# Designing a minibinder for a DUF3992 protein

The target is a DUF3992 domain-containing protein from Chengkuizengella. Its binding site consists largely of strands, which offer backbone hydrogen bonds alongside hydrophobic and acidic side chains.

Target sequence: MSKYYVAPWKRESIKDCKDKEISVSCDCCPVEIDTVSPGFDLACGDSFNIFNSNMGVTIIGEITLEADSECGLNVIVTANEVNTPLEIPPSNDMSTPNILSIAFKCVTNIRVECTGTGNGCIGSADFSIIERCITNGKVLK

Starting binder, 82 residues: MLEEQLRLHDEEGSASLEAKNPDGERYLAYAEKVGKYYEVILFKIDDEGNLHPQMSFMFRFKRKAVKLIVKLYEVYKRYRSN

The predicted pose of the binder on its target:
Amino acid sequence: MSKYYVAPWKRESIKDCKDKEISVSCDCCPVEIDTVSPGFDLACGDSFNIFNSNMGVTIIGEITLEADSECGLNVIVTANEVNTPLEIPPSNDMSTPNILSIAFKCVTNIRVECTGTGNGCIGSADFSIIERCITNGKVLK
Amino acid sequence: MLEEQLRLHDEEGSASLEAKNPDGERYLAYAEKVGKYYEVILFKIDDEGNLHPQMSFMFRFKRKAVKLIVKLYEVYKRYRSN
């Protein structure tokens, strides 16, 4: 059975959404990008950014660490300039992958770090990405 | 069609598609091989032709990166910012 981890987003992000009173233009349509499957094949000790954006987006999805990974995976989600570290341990039995479920608003970066000793971290994500209309989105840098 | 024209040949090089939305804004969905990965970057093209990165993704497989380039093109040709 795959081990399921609940991201902390559900509590704090809901409050943030309720506190945002943004006047959004009728001419602005959210952009939705489904079924984005980035991936990683890292040696233990390596890391990189699996996703980056200069604008905050909503990301809903899963990150899977394949069962033959011998190292654990740290997943660092940057949302509203706050880093949320999450962990996926390696499989106990080398046959059952471990899966982290995430749901975050205002995401600008997701970094994966392979930690431990052994034959690394192999896996993928499956994301839906929602770019909202931005009331202050006048200039892109 | 465009998907067929966006092949990453010879395991080298890059592929891109430019989208122009209804407001006249230009975007470039770009992919290239970076080590053993395929990186996709969405750029916005300003009035002077400069590229401004908007999003980036890392893929293990070429087919997934090419699929995203096409998806970004389809999404951003319909995108309205105002």
């Amino acid at each position: 059975m795959s081990k399921y981890y609940v991201a902390p987003w559900k509590r704090e992000s809901i409050k943030d959404c309720k506190d945002k009173e943004i006047s959004v233009s009728c001419d602005c349509c959210p952009v939705e990008i489904d079924t984005v499957s980035p991936g990683f094949d890292l040696a233990c000790g390596d890391s990189f950014n699996i996703f980056n954006s200069n604008m905050g987006v909503t990301i809903i999805g899963e990150i899977t660490l394949e069962a033959d990974s011998e190292c654990g995976l740290n997943v660092i989600v940057t949302a509203n300039e706050v880093n949320t570290p999450l962990e996926i341990p390696p499989s106990n039995d080398m046959s059952t992958p471990n899966i982290l479920s995430i749901a975050f608003k205002c995401v600008t970066n997701i970094r994966v770090e392979c930690t431990g000793t052994g034959n690394g971290c192999i896996g993928s994500a499956d994301f839906s990405i929602i770019e909202r209309c931005i009331t202050n989105g006048k200039v892109l840098k | 069609m465009l998907e067929e024209q966006l092949r990453l040949h010879d395991e080298e090089g890059s592929a891109s598609l430019e989208a122009k939305n209804p407001d006249g804004e230009r975007y470039l969905a770009y992919a290239e091989k970076v080590g053993k990965y395929y990186e996709v970057i969405l750029f916005k093209i300003d009035d002077e032709g400069n590229l401004h990165p908007q999003m980036s993704f890392m893929f293990r497989f070429k087919r997934k990166a090419v699929k995203l380039i096409v998806k970004l093109y389809e999404v951003y040709k319909r995108y309205r910012s105002n």

The binder's fourth strand pairs with the backbone of target G39, I50, N52 and N54, while its second helix lies against target V31, I33 and V36. None of these binders has been made or assayed, so all structures and outcomes are predictions. Each mutant is built from and compared with the best design so far, called the template.

## M55N/R60Y

Binder M55 rests on target S53, while binder R60 touches target G39 and F40 and forms a salt bridge with E66. What happens with asparagine and tyrosine in their places?

The mutant ranks far lower and has no reliable predicted pose. Tyrosine cannot keep the salt bridge, a plausible cost, but either change could be responsible.

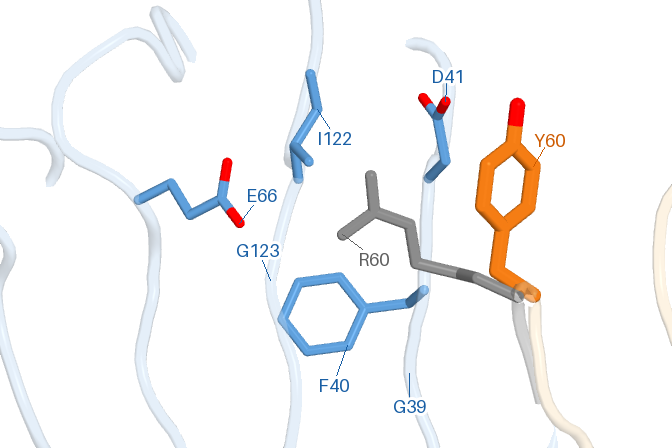
R60Y laid onto the template's pose, with the old side chain gray, the new one orange and target residues, including G39, F40 and E66, blue. The close-ups each come from a single predicted structure, whose polar contacts are dashed; the text goes by what most predictions agree on, which may be fewer bonds.

## K44I/Q54I

Binder K44 has no stable partner, and the backbone of binder Q54 hydrogen-bonds to target S53 and N54. How does isoleucine fare at both positions?

This pair ranks far lower. The binder shifts, with I44 meeting target V24 and C26, while I54 touches target M55 and loses the bond to S53. The new hydrophobic contacts apparently do not make up for the disturbed fit.

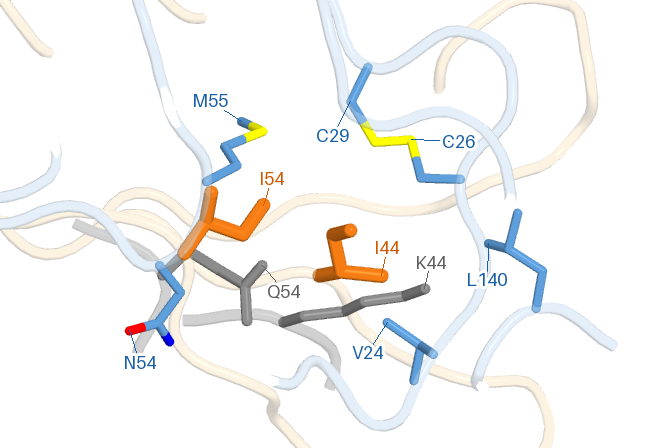
Q54I and K44I with target V24, C26, N54 and M55.

## M58Q

Binder M58 lies against target F48 and I50, and its backbone pairs with G39 and I50. Can glutamine, similar in length, do the same job?

It ranks far lower, and the binder cannot be placed with confidence. A polar amide probably suits this hydrophobic patch poorly, since it must shed water to sit there.

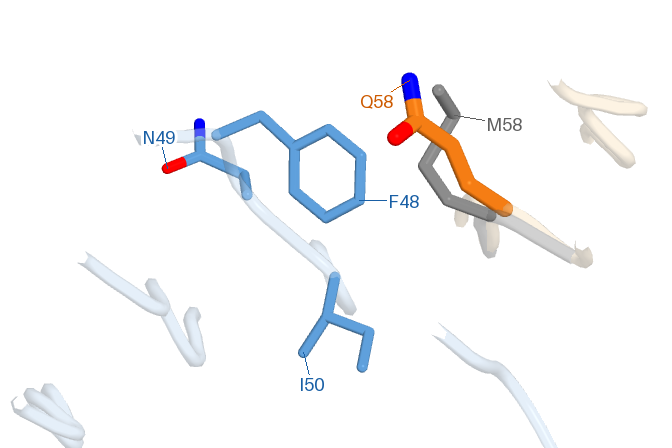
M58Q laid onto the template's pose beside target F48, N49 and I50.

## Y37R

Binder Y37 sits against target F40 and F48 and hydrogen-bonds to the backbone of D41. What does arginine do here?

The design ranks far lower, with no dependable pose. A flexible, charged chain is likely a poor substitute for a ring beside these phenylalanines.

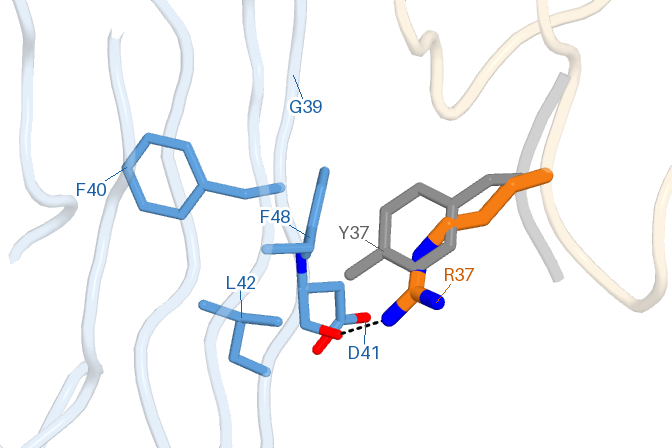
Y37R beside target F40, D41 and F48.

## N50Y/K71Q

Binder N50 makes no lasting contact, and binder K71 leans on target I33. What follows from tyrosine and glutamine at these positions?

The mutant ranks higher and becomes the template. Binder Y50 meets target Y5, binder Q71 hydrogen-bonds to the backbone of target D34, and binder F43 gains contact with target M1. Packing against the target's N-terminal segment and the new bond may both help, though this mutant cannot separate them.

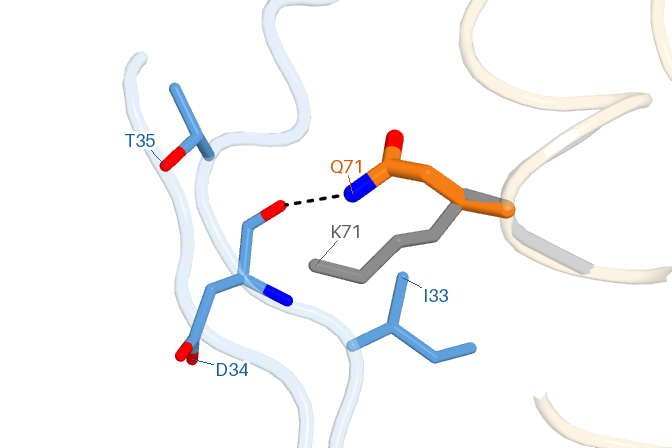
K71Q near target I33, D34 and T35, with the old binder laid onto the new pose.

## F57Y/Y76E

Binder F57 nestles among target V36, F51 and I129, while binder Y76 hydrogen-bonds to target E131. What if the first gains a hydroxyl and the second becomes glutamate?

Together they rank far lower, leaving the pose uncertain. The hydroxyl may be unwelcome among hydrophobic neighbours, and glutamate may repel target E131.

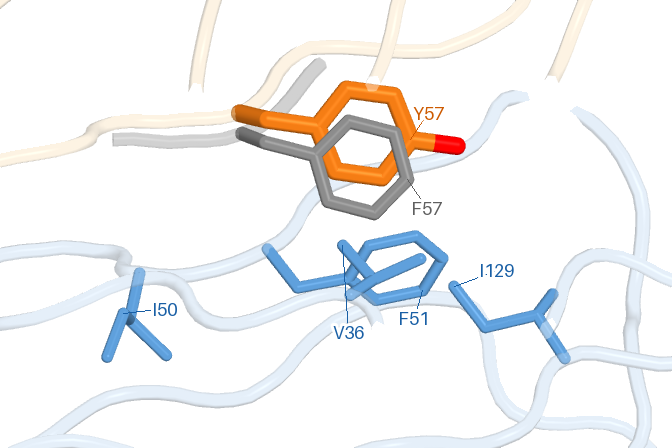
F57Y laid onto the template's pose among target V36, F51 and I129.

## Y30F/Q54N

In the template, Y30 touches target M1, and Q54 bonds through its backbone to target S53 and N54. Does a small trim to each side chain matter?

The trimmed design ranks far lower. Binder F30 loses target M1, and position 54 keeps only its backbone pairing with target N54. Binder F43 and P53 also lose contacts with the N-terminal segment, suggesting that the effects spread beyond the changed residues.

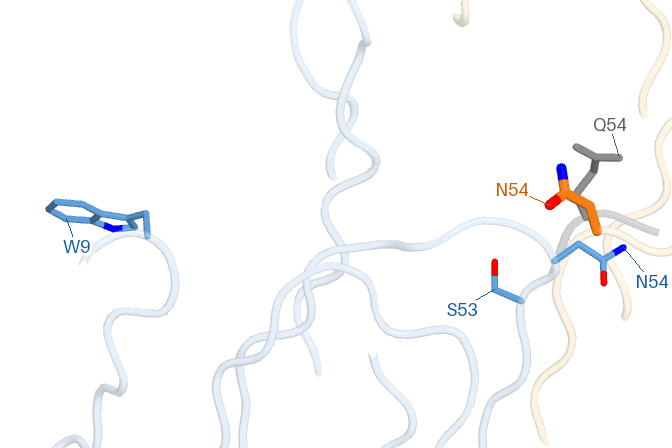
Q54N with target W9, S53 and N54.

## S56T/K64N

Binder S56 touches target W9 and pairs with the backbone of N52, while binder K64 rests on target S37. How do threonine and asparagine compare?

They rank far lower. In a shifted pose, binder T56 keeps the backbone pairing but loses target W9, and binder N64 only grazes target S37. Threonine's extra bulk or the shorter reach at position 64 could be the cause.

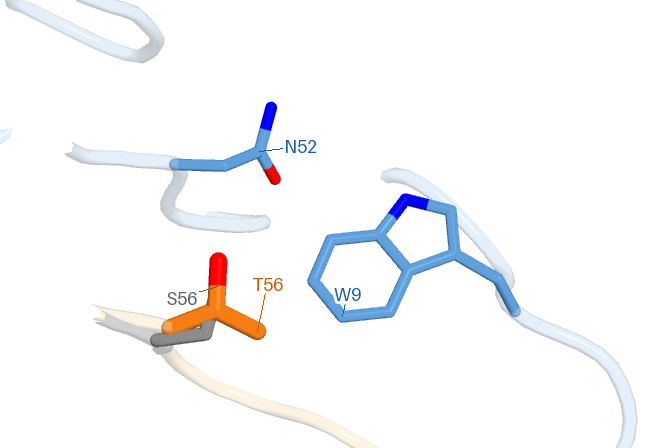
S56T beside target W9 and N52.

## Y76K

Binder Y76 hydrogen-bonds to the acidic target residue E131. What does a positively charged lysine bring?

This mutant ranks far lower. Binder K76 finds no steady partner despite its complementary charge. Tyrosine's rigid ring probably holds a donor in place as a flexible chain cannot.

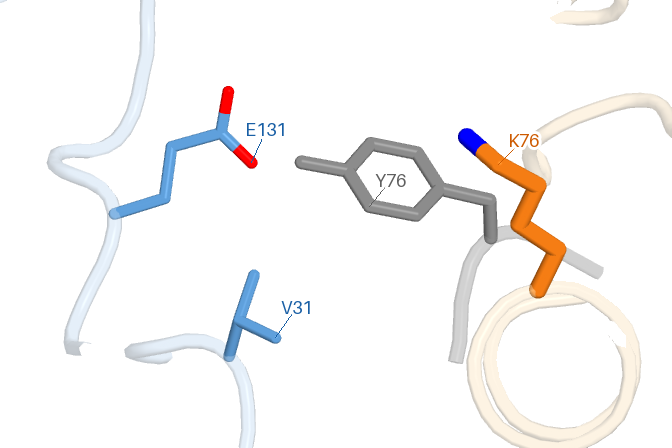
Y76K with target V31 and E131.

## Q54H

Binder Q54 meets target S53 and N54 through its backbone. Can histidine stand in?

Histidine ranks far lower. It keeps those bonds, adds hydrogen bonds to target N54 and E131, and touches target M55, while binder F43 loses target M1. The local contacts do not explain the drop.

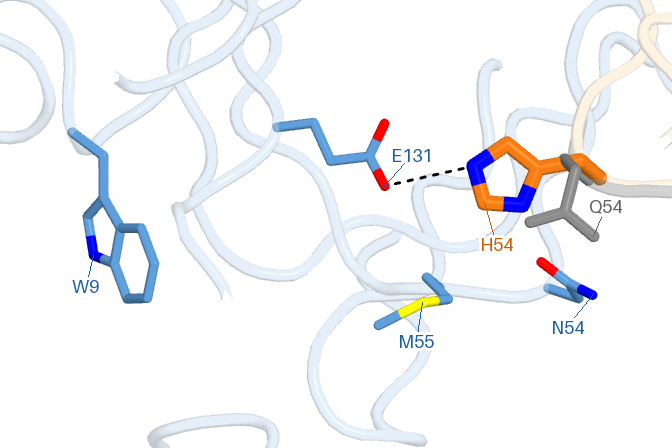
Q54H among target W9, N54, M55 and E131.

## E32W/F43W

Binder E32 just brushes target M1, and binder F43 lies against target M1 and V6. What comes of putting tryptophan at both?

The result ranks lower. Neither tryptophan holds a stable contact with the target, perhaps because the larger rings fit poorly against its N-terminal segment.

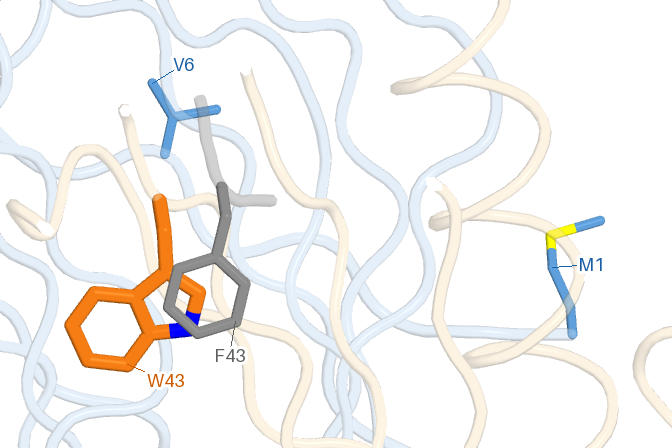
F43W with target M1 and V6.

## Q54D

The backbone of binder Q54 still bonds to target S53 and N54. How does a short, acidic side chain perform here?

Aspartate ranks far lower. The pose moves, the bond to target S53 disappears, and binder V75 and Y76 lose target V31 and E131, respectively. Since every mutant replacing Q54 ranks far lower, even one that keeps its backbone bonds, glutamine's particular shape and polarity seem to matter.

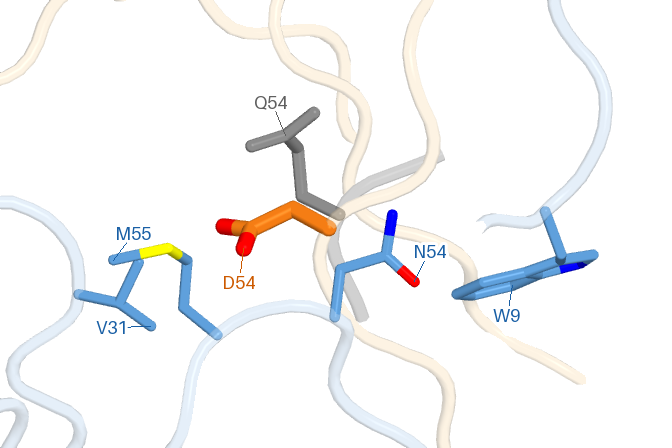
Q54D with target W9, V31, N54 and M55.

## L51F

Binder L51 fits against target Y4 and V6 and pairs with the backbone of Y5 and A7. What is the effect of a larger hydrophobic residue?

With phenylalanine the design ranks far lower. Binder F51 only skims target V6 and A7, the backbone pairing is gone, and binder F43, Y50 and P53 lose contacts too. The ring is probably too bulky to let the backbones meet.

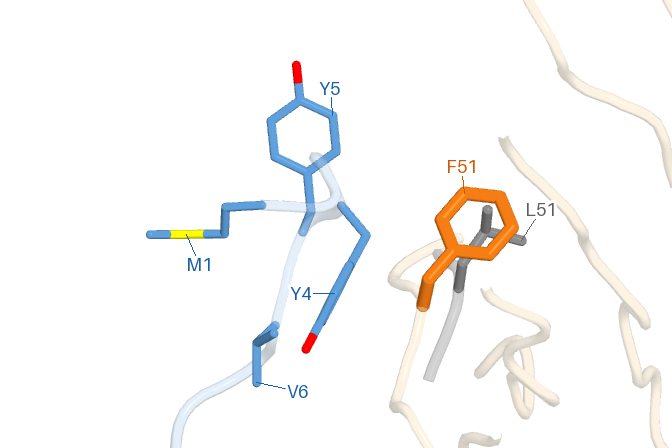
L51F beside target M1, Y4, Y5 and V6.

## Q71M

Binder Q71 hydrogen-bonds to the backbone of target D34. How does nonpolar methionine compare?

It ranks far lower. Binder M71 rests on target I33, as the original lysine does, without the hydrogen bond, and binder Y30 and F43 lose target M1. This suggests that bonding to the backbone is worth more here than hydrophobic contact.

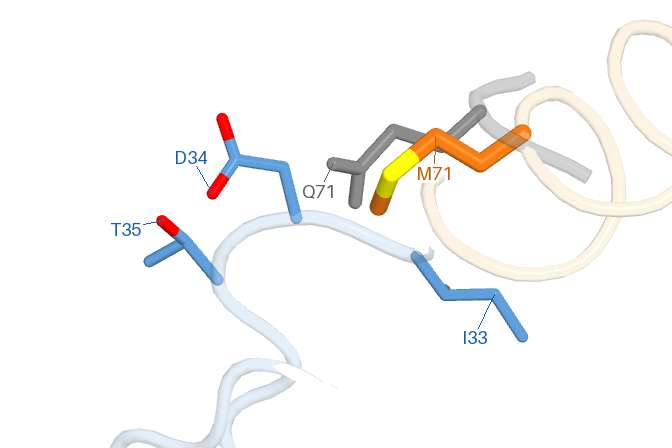
Q71M near target I33, D34 and T35.

## Y37H

Binder Y37 contacts target F40 and F48 and bonds to the backbone of D41. What happens with the smaller ring of histidine?

The mutant ranks higher, and Y37H joins the template. Binder H37 keeps tyrosine's contacts and also lies against target D41. Binder M55 trades target S53 for F51 and binder R60 reaches target I122, although binder K36 loses its bond to the D41 backbone. A compact polar ring may preserve aromatic packing while letting its neighbours settle closer.

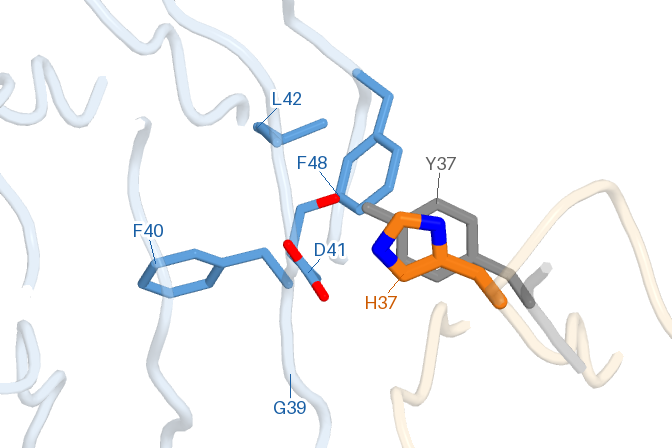
Y37H beside target F40, D41 and F48.

## S56H

Binder S56 sits against target W9 and pairs with the backbone of N52. Does histidine suit this position?

The change ranks far lower, and no trustworthy pose emerges. Space beside target W9 may be tight, which would also fit the result for S56T/K64N.

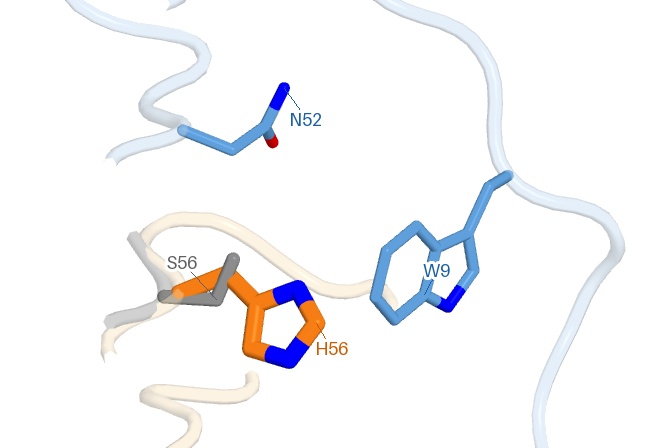
S56H with target W9 and N52.

## P53Y

In the template, P53 rests on target P8 and W9. Where does tyrosine leave the design?

It ranks lower. Binder Y53 leaves those partners and hydrogen-bonds to target N52 and N54. The pose shifts, and binder F43, Y50 and L51 lose target V6, Y5 and Y4, respectively. The new bonds seem not to repay the lost packing.

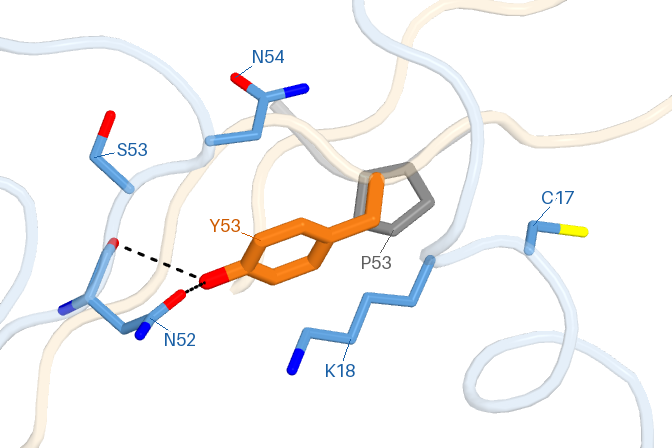
P53Y near target N52, S53 and N54, with the old binder laid onto the new pose.

## Y37H/N50Y/K71Q

The best design carries Y37H/N50Y/K71Q. It ranks far higher than the starting binder, and its interface is predicted with confidence.

Final sequence: MLEEQLRLHDEEGSASLEAKNPDGERYLAYAEKVGKHYEVILFKIDDEGYLHPQMSFMFRFKRKAVKLIVQLYEVYKRYRSN

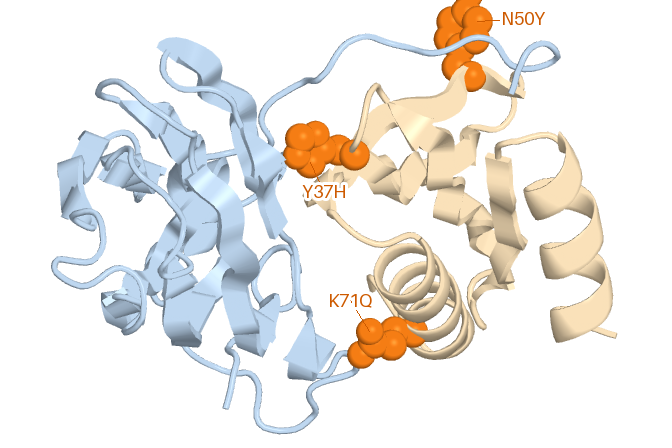
The final complex, with the target pale blue, the binder pale orange and the side chains of Y37H/N50Y/K71Q as orange spheres.

The predictions favor a binder whose fourth strand pairs with the target's backbone through positions 51, 54, 56 and 58. The preferred side chains there are leucine at 51, glutamine at 54, a small serine at 56 and a hydrophobic methionine at 58. Between them, binder P53 covers target P8 and W9, and binder F57 fills the patch formed by target V36, F51 and I129.

Around that strand, they favor histidine at 37 against target F40 and F48, glutamine at 71 to reach the backbone of target D34, and tyrosine at 76 for target E131. The best design also keeps the salt bridge from binder R60 to target E66 and sets binder Y30, F43 and Y50 against the target's N-terminal segment, though no single change isolates these roles.

Predicted binding suffers with bulky rings at binder positions 51, 53 or 56, a polar amide at 58, methionine at 71, flexible charged chains at 37 or 76, and every replacement tried for Q54. Added contacts are not expected to help when they cost the binder its fit against the N-terminal segment.